# Fitting a helical minibinder to a PIN domain nuclease

The target is a PIN domain nuclease from Pseudomonadota. Its binding site is largely helical, with a hydrophobic patch bordered by charged and polar side chains.

Target sequence: MLLLDTHILVWLDQGSDLLGNRARRTIEAAYLREEVGVAAVSFWEIGTLIEQERLEFAGVLHEWRVALLNTGFIEIPPDGAIALTAVSLKNFLGDPVDRLIAATTLAEEARLVTADDRLLGHRSIRTINGMI

Starting binder, 93 residues: MEEEKRKEIKKGAAEELIEFWKENNGDIIDPEKMREILEDVIEESDDIIDIILNVKRKLREELGDNFSKHQEKLNKFFKKLKKLFKKLFKKLQ

The two are predicted to dock like this:
């Protein structure tokens, strides 16, 4: 399974050139196998970014989420085990959302597509560089 | 070699999707406008996920607030699109 971090999800949806061609083809292969996921907390992060005017967004976020999931992405909600894993991450000073995404990746035994250098360099998290 | 076969298969898929659109969604966006959207997106990408997301984005731009009014019909269209391209791309393997 591939898990997309929040910005990768946004870049993919927008058709942004920031998402690298190698990452796109890796995501496509997983998508054809129905193995592309998103942590539910990413929608909270997107909502926060929109509210802070750090992400331009037109329309209703919940309707966008439903349409996106109906495209064929798997949404993974946090549970108590994911929450406690997020607290226990060593050598990672990311904010709570970053920690929850990392913990979700570990719980699913997934690979995380990300552009965050802190995640790309983390020993415990299997990652794919989203910018190449 | 395979590029020309891929183009023919994508063109056939686009025509089938336009016929589906005319019968089920023709009142949402003019079928000729929908053909324009499909042909532009399909020409620019070989990846099914990119095709689906780009068509969705262009439809949101065209419909604005009306996108949500038609979401159930649009979801059926995207399901048809995904199924058709997934089947056709398997033939190319």

On the target, Leu12, Ile27, Tyr31, Leu68 and Phe73 supply nonpolar surface, with Asp13, Arg24, Glu28 and Glu63 nearby. The binder meets this site mainly through its third and fourth helices. Every structure and outcome here is computed, and none comes from an assay.

Each mutant is built on the current lead, initially the starting binder, and compared with it. Changes are always to the binder.

## 1. Glu44 to Lys, Ile49 to Val

Glu44, in helix 2, has no lasting target contact. Ile49, in helix 3, rests against the target's Leu12, Tyr31 and Phe73, and its backbone hydrogen-bonds to Glu28. The prediction is a far worse binder.

No reliable bound structure emerges. Valine is one carbon smaller and may loosen the packing, but the charge reversal could also be responsible.

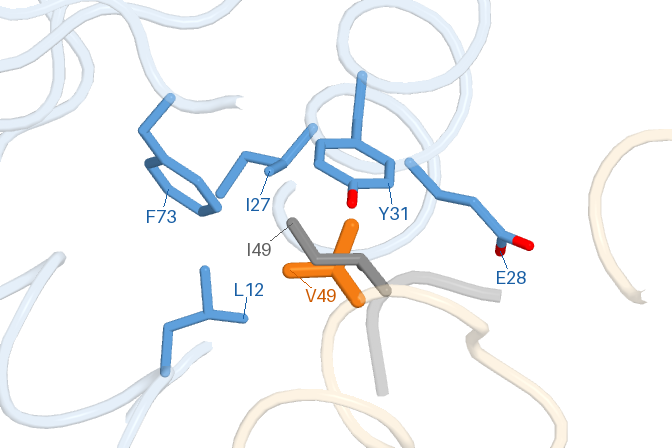
Ile49 to Val, with the old side chain gray, the new one orange, and target residues including Leu12, Tyr31 and Phe73 blue. Each close-up shows one of several predicted models, with close polar atoms joined by dashes; the discussion ignores those that don't recur across predictions.

## 2. Ile49 to Val, Gln71 to Glu

The same trim at the hydrophobic patch now accompanies a change in helix 4, where Gln71 grazes the target's Glu63, Val66 and Ala67. The pair compromises predicted affinity.

Again, the binder's placement is uncertain. A new negative charge near the target's Glu63 could be repelled, though its effect cannot be separated from valine's.

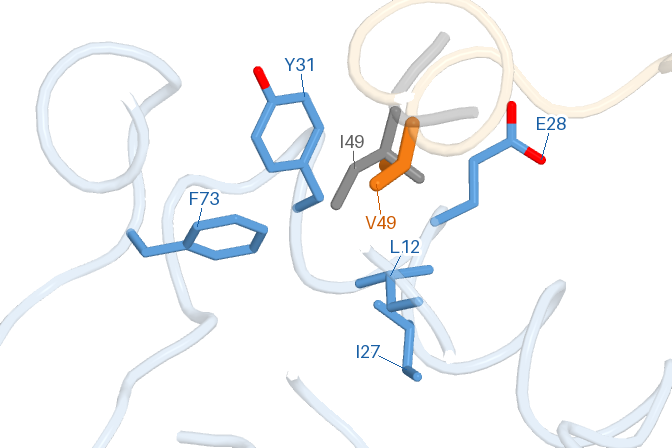
Ile49 to Val beside the target's Leu12, Ile27, Tyr31 and Phe73.

## 3. Ile52 to Val, Lys56 to His

In helix 3, Ile52 lies against the target's Tyr31 and Thr71, while Lys56 forms a salt bridge with its Asp13. Carrying both changes, the binder roughly matches the current lead in modelled binding, and the lead stays.

Val52 keeps only the target's Thr71, and His56 trades the salt bridge for packing against its Ala67 and Thr71. Added contacts from the binder's Arg60 and Phe67 may offset the losses.

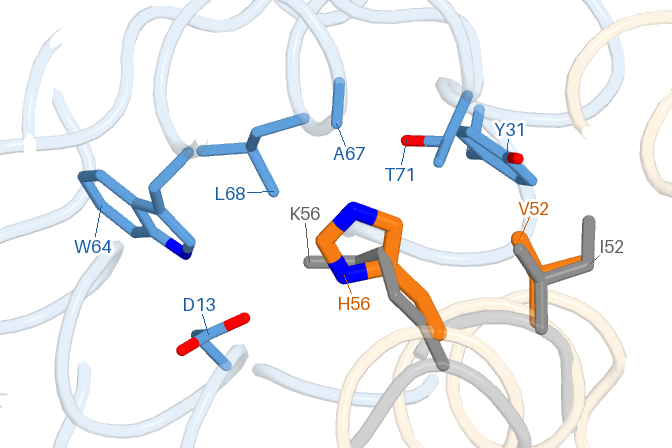
Ile52 to Val and Lys56 to His near the target's Asp13, Tyr31, Ala67 and Thr71.

## 4. Leu53 to Phe, Phe89 to Tyr

Leu53, in helix 3, touches the target's Leu12, while Phe89, in helix 4, has no consistent partner. This mutant is predicted to outperform the starting binder and becomes the current lead.

Phe53 keeps the target's Leu12 and also reaches Asp13, Leu68, Thr71 and Phe73. Tyr89 makes no stable contact here, so better filling of the patch by the larger ring is the likelier explanation, though neither change is tested alone.

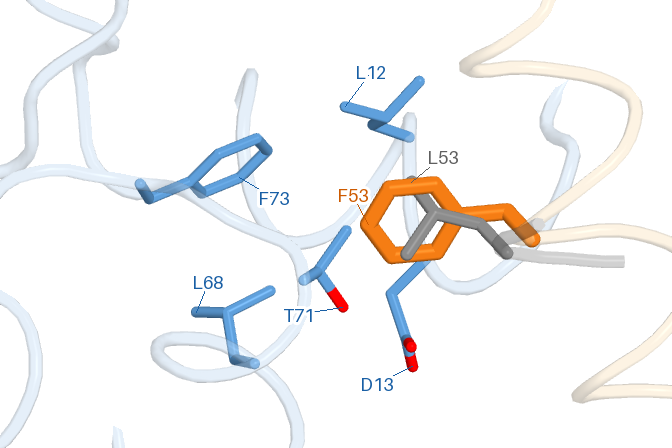
Leu53 to Phe among the target's Leu12, Leu68 and Phe73.

## 5. Asn54 to Arg, Gln71 to Phe

Asn54, in helix 3, does not engage the target. Gln71 now hydrogen-bonds to the backbone of the target's Glu63 and touches Ala67. The expected result is a worse binder.

Phe71 exchanges that hydrogen bond for packing against the target's Val66 and Ala67. Arg54 finds no partner, and the binder's Arg57 loses its hydrogen bond to the target's Gln14 backbone. Either lost bond might contribute.

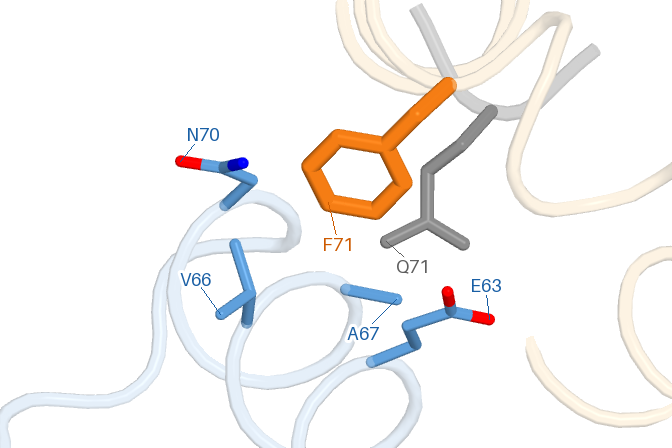
Gln71 to Phe beside the target's Glu63, Val66, Ala67 and Asn70.

## 6. Asp50 to Ser, Gln71 to Phe

Asp50, in helix 3, forms a salt bridge with the target's Arg24, and Gln71 contacts its Glu63 and Ala67. These changes greatly boost predicted affinity, and both enter the current lead.

Ser50 holds the target's Arg24 through a hydrogen bond, while Phe71 spreads across its Glu63, Val66 and Ala67. The target's Glu28 loses a hydrogen bond to the binder's backbone, but pairs with the binder's Arg6 and escapes the like charge of Asp47. Removing an acid may ease repulsion here. Since mutant 5 also carries Phe71, the accompanying change appears to matter.

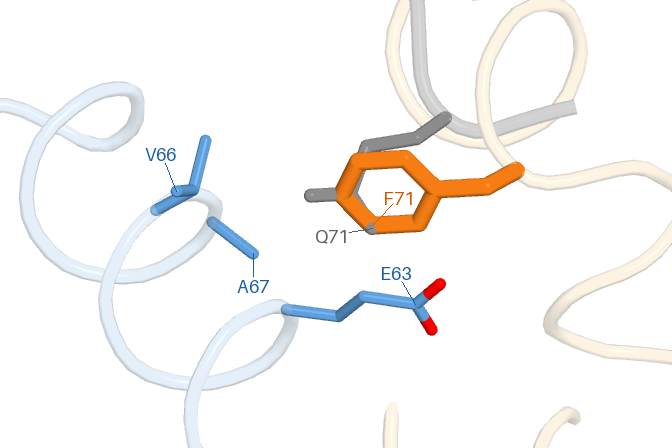
Gln71 to Phe with the target's Glu63, Val66 and Ala67.

## 7. Ile49 to Met, Phe71 to Asn

Ile49 nestles among the target's Leu12, Ile27, Tyr31 and Phe73, and Phe71 covers its Glu63, Val66 and Ala67. With both replaced, the modelled interaction is far weaker than the current lead's.

Met49 retains its neighbors, but Asn71 only skims the surface. At the target's Glu28, the binder's Arg6 salt bridge disappears and its Asp47 comes close again. Lost ring packing and poorer charge pairing are plausible causes.

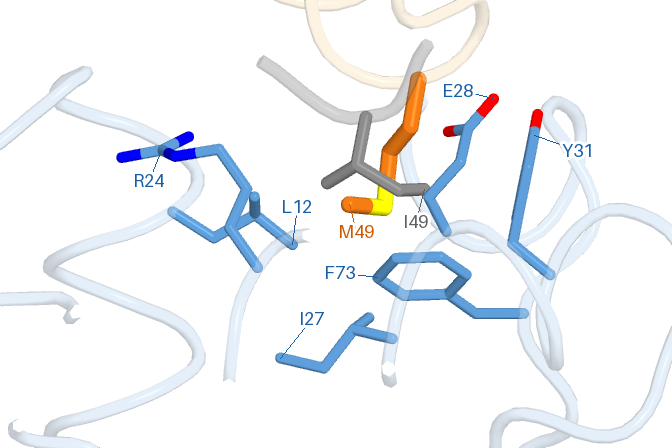
Ile49 to Met among the target's Leu12, Ile27, Glu28 and Tyr31.

## 8. Arg60 to Asn, Phe71 to Trp

Arg60, in helix 3, forms a salt bridge with the target's Asp13, while Phe71 lies on the target helix bearing Val66. In the prediction, this mutant falls far short of the current lead.

No dependable complex is obtained. Asparagine lacks arginine's reach and charge, and tryptophan may be too bulky, but these remain chemical inferences.

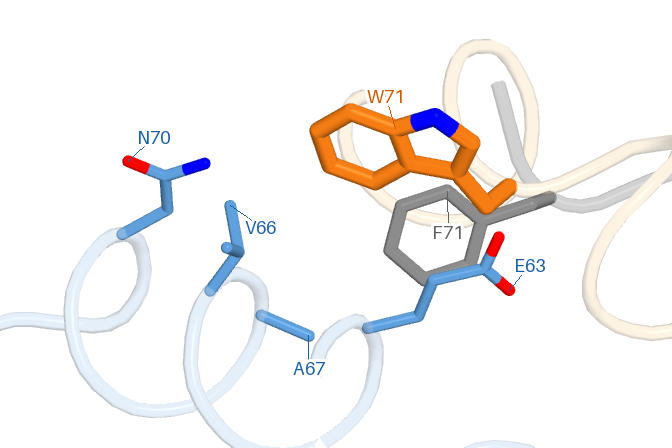
Phe71 to Trp near the target's Glu63, Val66, Ala67 and Asn70.

## 9. Ile49 to Val, Asn75 to Ile

Ile49 occupies the hydrophobic patch, while Asn75, in helix 4, only brushes the target's Ala67 and Asn70. The computed verdict is a far better binder, which becomes the current lead.

Ile75 settles against those same residues, and Val49 keeps the target's Leu12, Ile27 and Tyr31 while releasing Phe73. The binder's Arg57 and Arg60 gain hydrogen bonds to the target backbone. Valine also appears in mutants 1 and 2, which points toward Ile75's nonpolar packing as the benefit, although the surrounding design has changed since then.

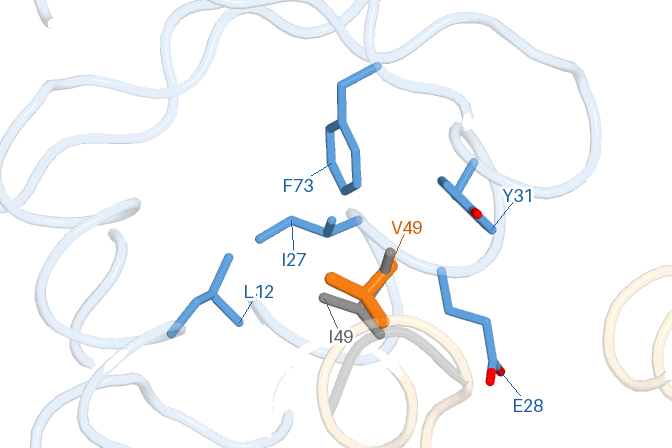
Ile49 to Val with the target's Leu12, Ile27, Tyr31 and Phe73.

## 10. Lys11 to Arg, Lys76 to Glu

Neither Lys11, in helix 1, nor Lys76, in helix 4, maintains contact with the target. The changes leave predicted affinity about the same and are not kept.

The new side chains also stay out of the interface, which probably explains the tolerance. The binder's Lys79 loses a hydrogen bond to the target's Asn70 at no evident cost.

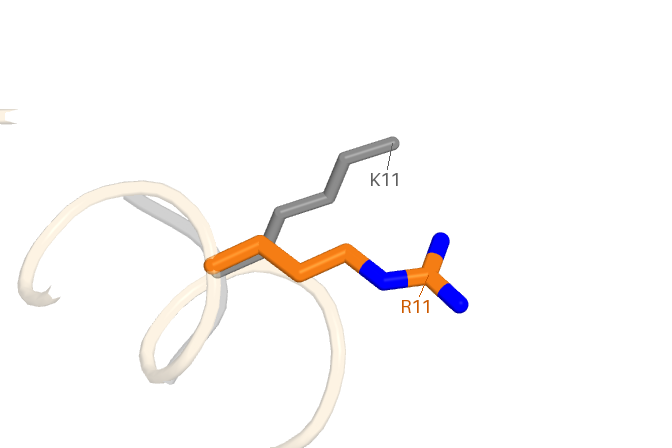
Lys11 to Arg, with no target residue near enough to show.

## 11. Ile42 to Val, Phe67 to Tyr

Ile42, in helix 2, has no regular target partner, and Phe67, in helix 4, just reaches the target's Glu63. The mutant's expected binding is comparable to that of the current lead, which stays.

Val42 remains uninvolved. Tyr67 leans more fully on the target's Glu63 and Lys56 on its Thr71, while the binder's Lys79 hydrogen bond disappears. These small shifts may cancel.

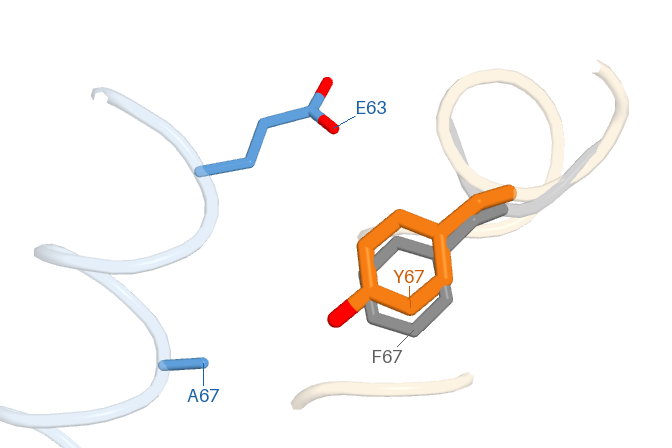
Phe67 to Tyr beside the target's Glu63 and Ala67.

## 12. Ile48 to Leu, Ile52 to Gln

Ile48, opening helix 3, touches the target's Glu28, Tyr31 and Leu32, and Ile52 meets its Tyr31 and Thr71. The mutant is predicted to underperform the current lead by a wide margin.

Leu48 keeps a backbone hydrogen bond to the target's Glu28 but packs against Tyr31 alone. Gln52 hydrogen-bonds to that tyrosine instead of packing against it, and the binder's Arg6 salt bridge is lost. The new polar bond probably cannot repay the lost nonpolar cover.

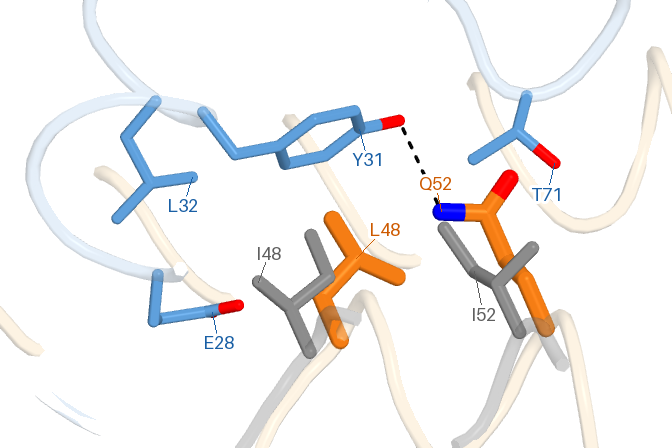
Ile48 to Leu and Ile52 to Gln near the target's Glu28, Tyr31, Leu32 and Thr71.

## 13. Gly12 to Glu, Phe67 to Tyr

The binder's Gly12, in helix 1, sits outside the interface, while Phe67 lightly touches the target's Glu63. The prediction is a roughly neutral change, so the current lead stands.

Glu12 finds no partner, and Tyr67 again rests on the target's Glu63, while some packing against its Leu32 is lost. Together with mutant 11, this suggests that the added hydroxyl offers little.

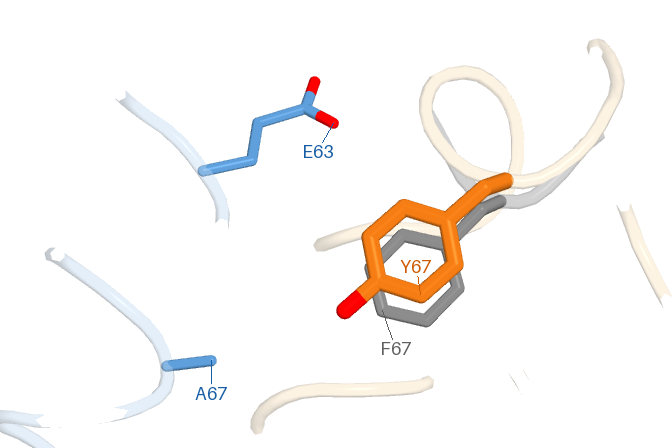
Phe67 to Tyr with the target's Glu63 and Ala67.

## 14. Val49 to Trp, Ser68 to Asn

Val49 fits against the target's Leu12, Ile27 and Tyr31, and Ser68, in helix 4, hydrogen-bonds to its Glu63. The changes sharply reduce computed affinity.

The binder has no convincing placement, so new contacts cannot be read. Tryptophan probably overfills the space that valine occupies, and asparagine may also disturb the hydrogen bond.

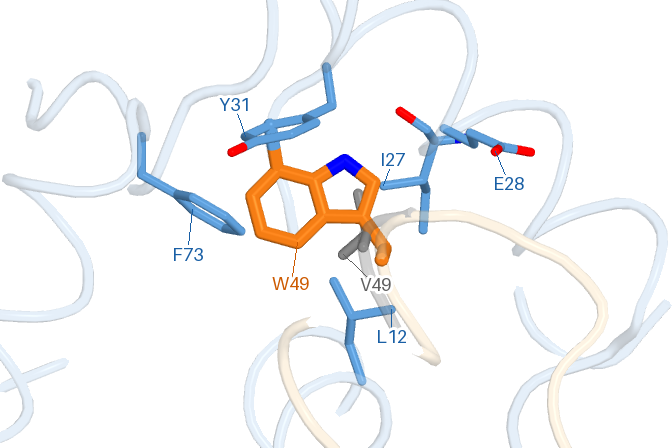
Val49 to Trp among the target's Leu12, Ile27, Tyr31 and Phe73.

## 15. Ile48 to Leu, Lys80 to Leu

Ile48 contacts the target's Glu28, Tyr31 and Leu32, whereas Lys80, in helix 4, has no persistent partner. Carrying both leucines, the binder forms a weaker modelled interaction than the current lead.

Leu48 keeps the same partners and Leu80 gains none. The binder's Lys86 slips off the target's Tyr31, but the contacts do not clearly explain the decline.

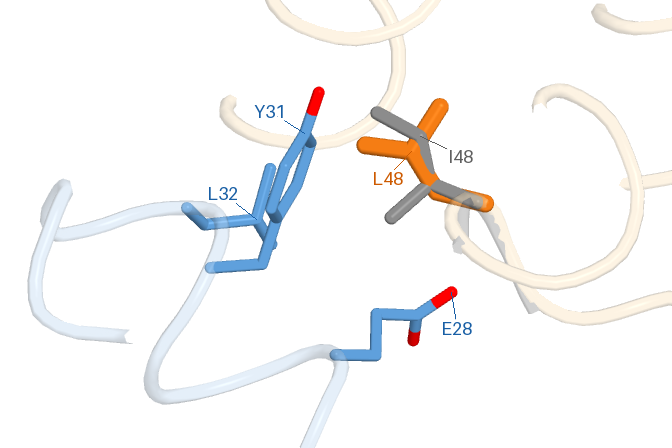
Ile48 to Leu beside the target's Glu28, Tyr31 and Leu32.

## 16. Phe53 to Tyr, Ile75 to Leu

Phe53 sits among the target's Leu12, Asp13, Leu68 and Phe73, while Ile75 meets its Ala67 and Asn70. This mutant is expected to trail far behind the current lead.

Both new residues keep those neighbors. Tyr53 adds the target's Trp64, and Leu75 adds its Val66 and a backbone hydrogen bond to Asn70, so the contacts alone do not explain the drop. Burying a hydroxyl in nonpolar surroundings may be costly, or leucine's shape may fit less well.

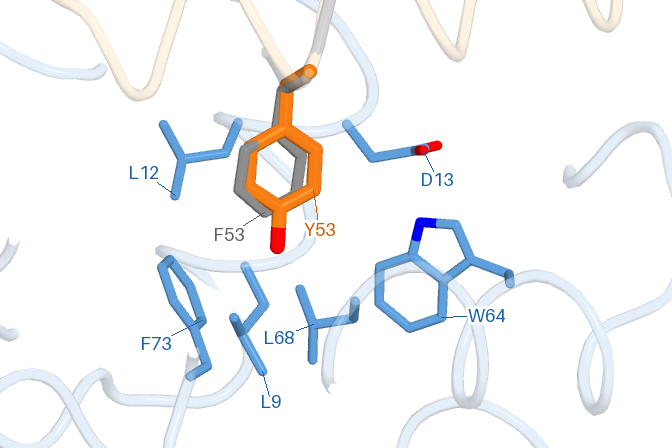
Phe53 to Tyr among the target's Leu12, Trp64, Leu68 and Phe73.

## 17. Arg57 to Lys, Lys82 to Leu

Arg57, in helix 3, hydrogen-bonds to the target's Asp13 backbone and lies against Gln14. Lys82, in helix 4, touches the target's Thr71. The forecast is a far worse binder.

Lys57 hardly reaches the old partners, although Leu82 adds the target's Tyr31. The binder's Asp47 also leaves the target's Arg24 and sits near the like-charged Glu28. Keeping a positive charge may not replace arginine's length and hydrogen-bonding geometry.

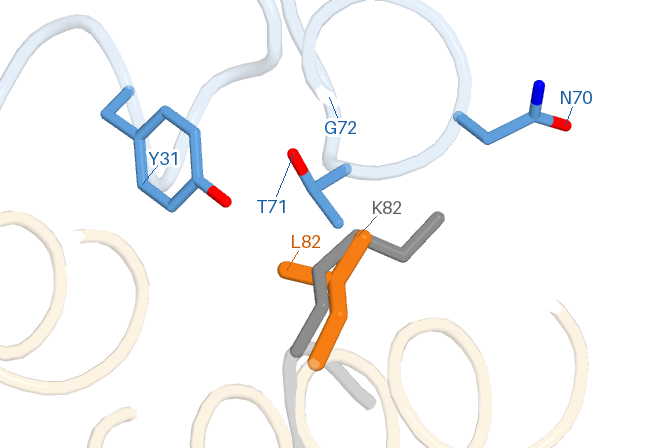
Lys82 to Leu near the target's Tyr31, Asn70 and Thr71.

## 18. Val49 to Met, Arg60 to Asn

Val49 touches the target's Leu12, Ile27 and Tyr31. Arg60 pairs with the target's Asp13 and lies along its Phe57 to Gly59 loop, hydrogen-bonding to the Ala58 backbone. Replacing both severely compromises predicted affinity.

Met49 keeps its neighbors and adds the target's Glu28, but Asn60 merely grazes the loop. The binder's Lys56 takes over the Asp13 salt bridge, while its Arg6 loses the one to Glu28. Losing arginine's hold on the loop is a likely cost, and methionine's length may add to it.

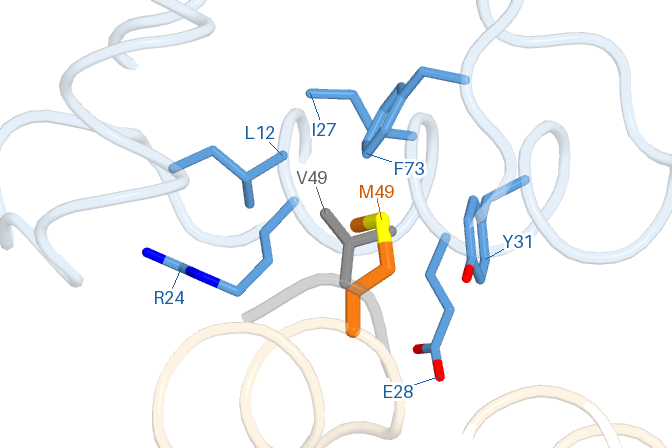
Val49 to Met among the target's Leu12, Ile27, Glu28 and Tyr31.

## What this target wants from a binder

The best design overall is mutant 9, predicted to bind far better than the starting binder, with a confidently modelled interface. It carries Ile49 to Val, Asp50 to Ser, Leu53 to Phe, Gln71 to Phe, Asn75 to Ile and Phe89 to Tyr.

Final sequence: MEEEKRKEIKKGAAEELIEFWKENNGDIIDPEKMREILEDVIEESDDIVSIIFNVKRKLREELGDNFSKHFEKLIKFFKKLKKLFKKLYKKLQ

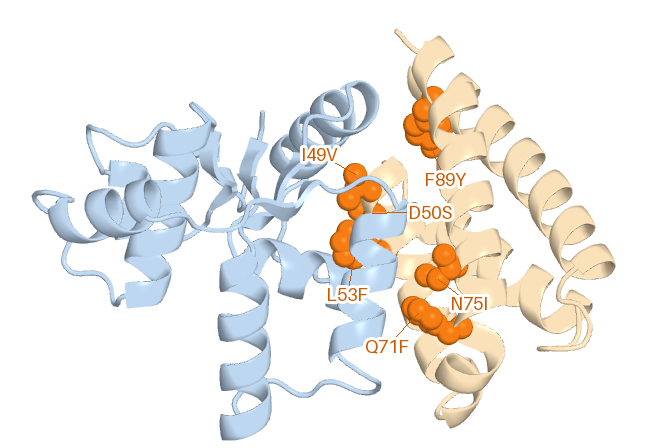
The final complex, with the target pale blue, the binder pale orange, and side chains that differ from the start as orange spheres.

Because the changes come in pairs, individual preferences are inferred. The predictions favor a closely fitted nonpolar face on helix 3: isoleucines at 48 and 52 around the target's Tyr31, compact valine or isoleucine at 49, and phenylalanine at 53. On helix 4, they favor Phe71 and Ile75 against the target helix running from Glu63 to Asn70.

Around that core, they favor neutral serine at binder position 50, facing the target's Arg24, and arginines at 57 and 60 that reach its Asp13 and nearby backbone. Binder position 67 accepts phenylalanine or tyrosine, and 56 tolerates histidine alongside Val52.

The predictions argue against methionine or tryptophan at 49, added polarity at 52 or 53, leucine at 48 or 75, asparagine or tryptophan at 71, and shortening Arg57 or Arg60. They also suggest keeping binder acids from crowding the target's Glu28.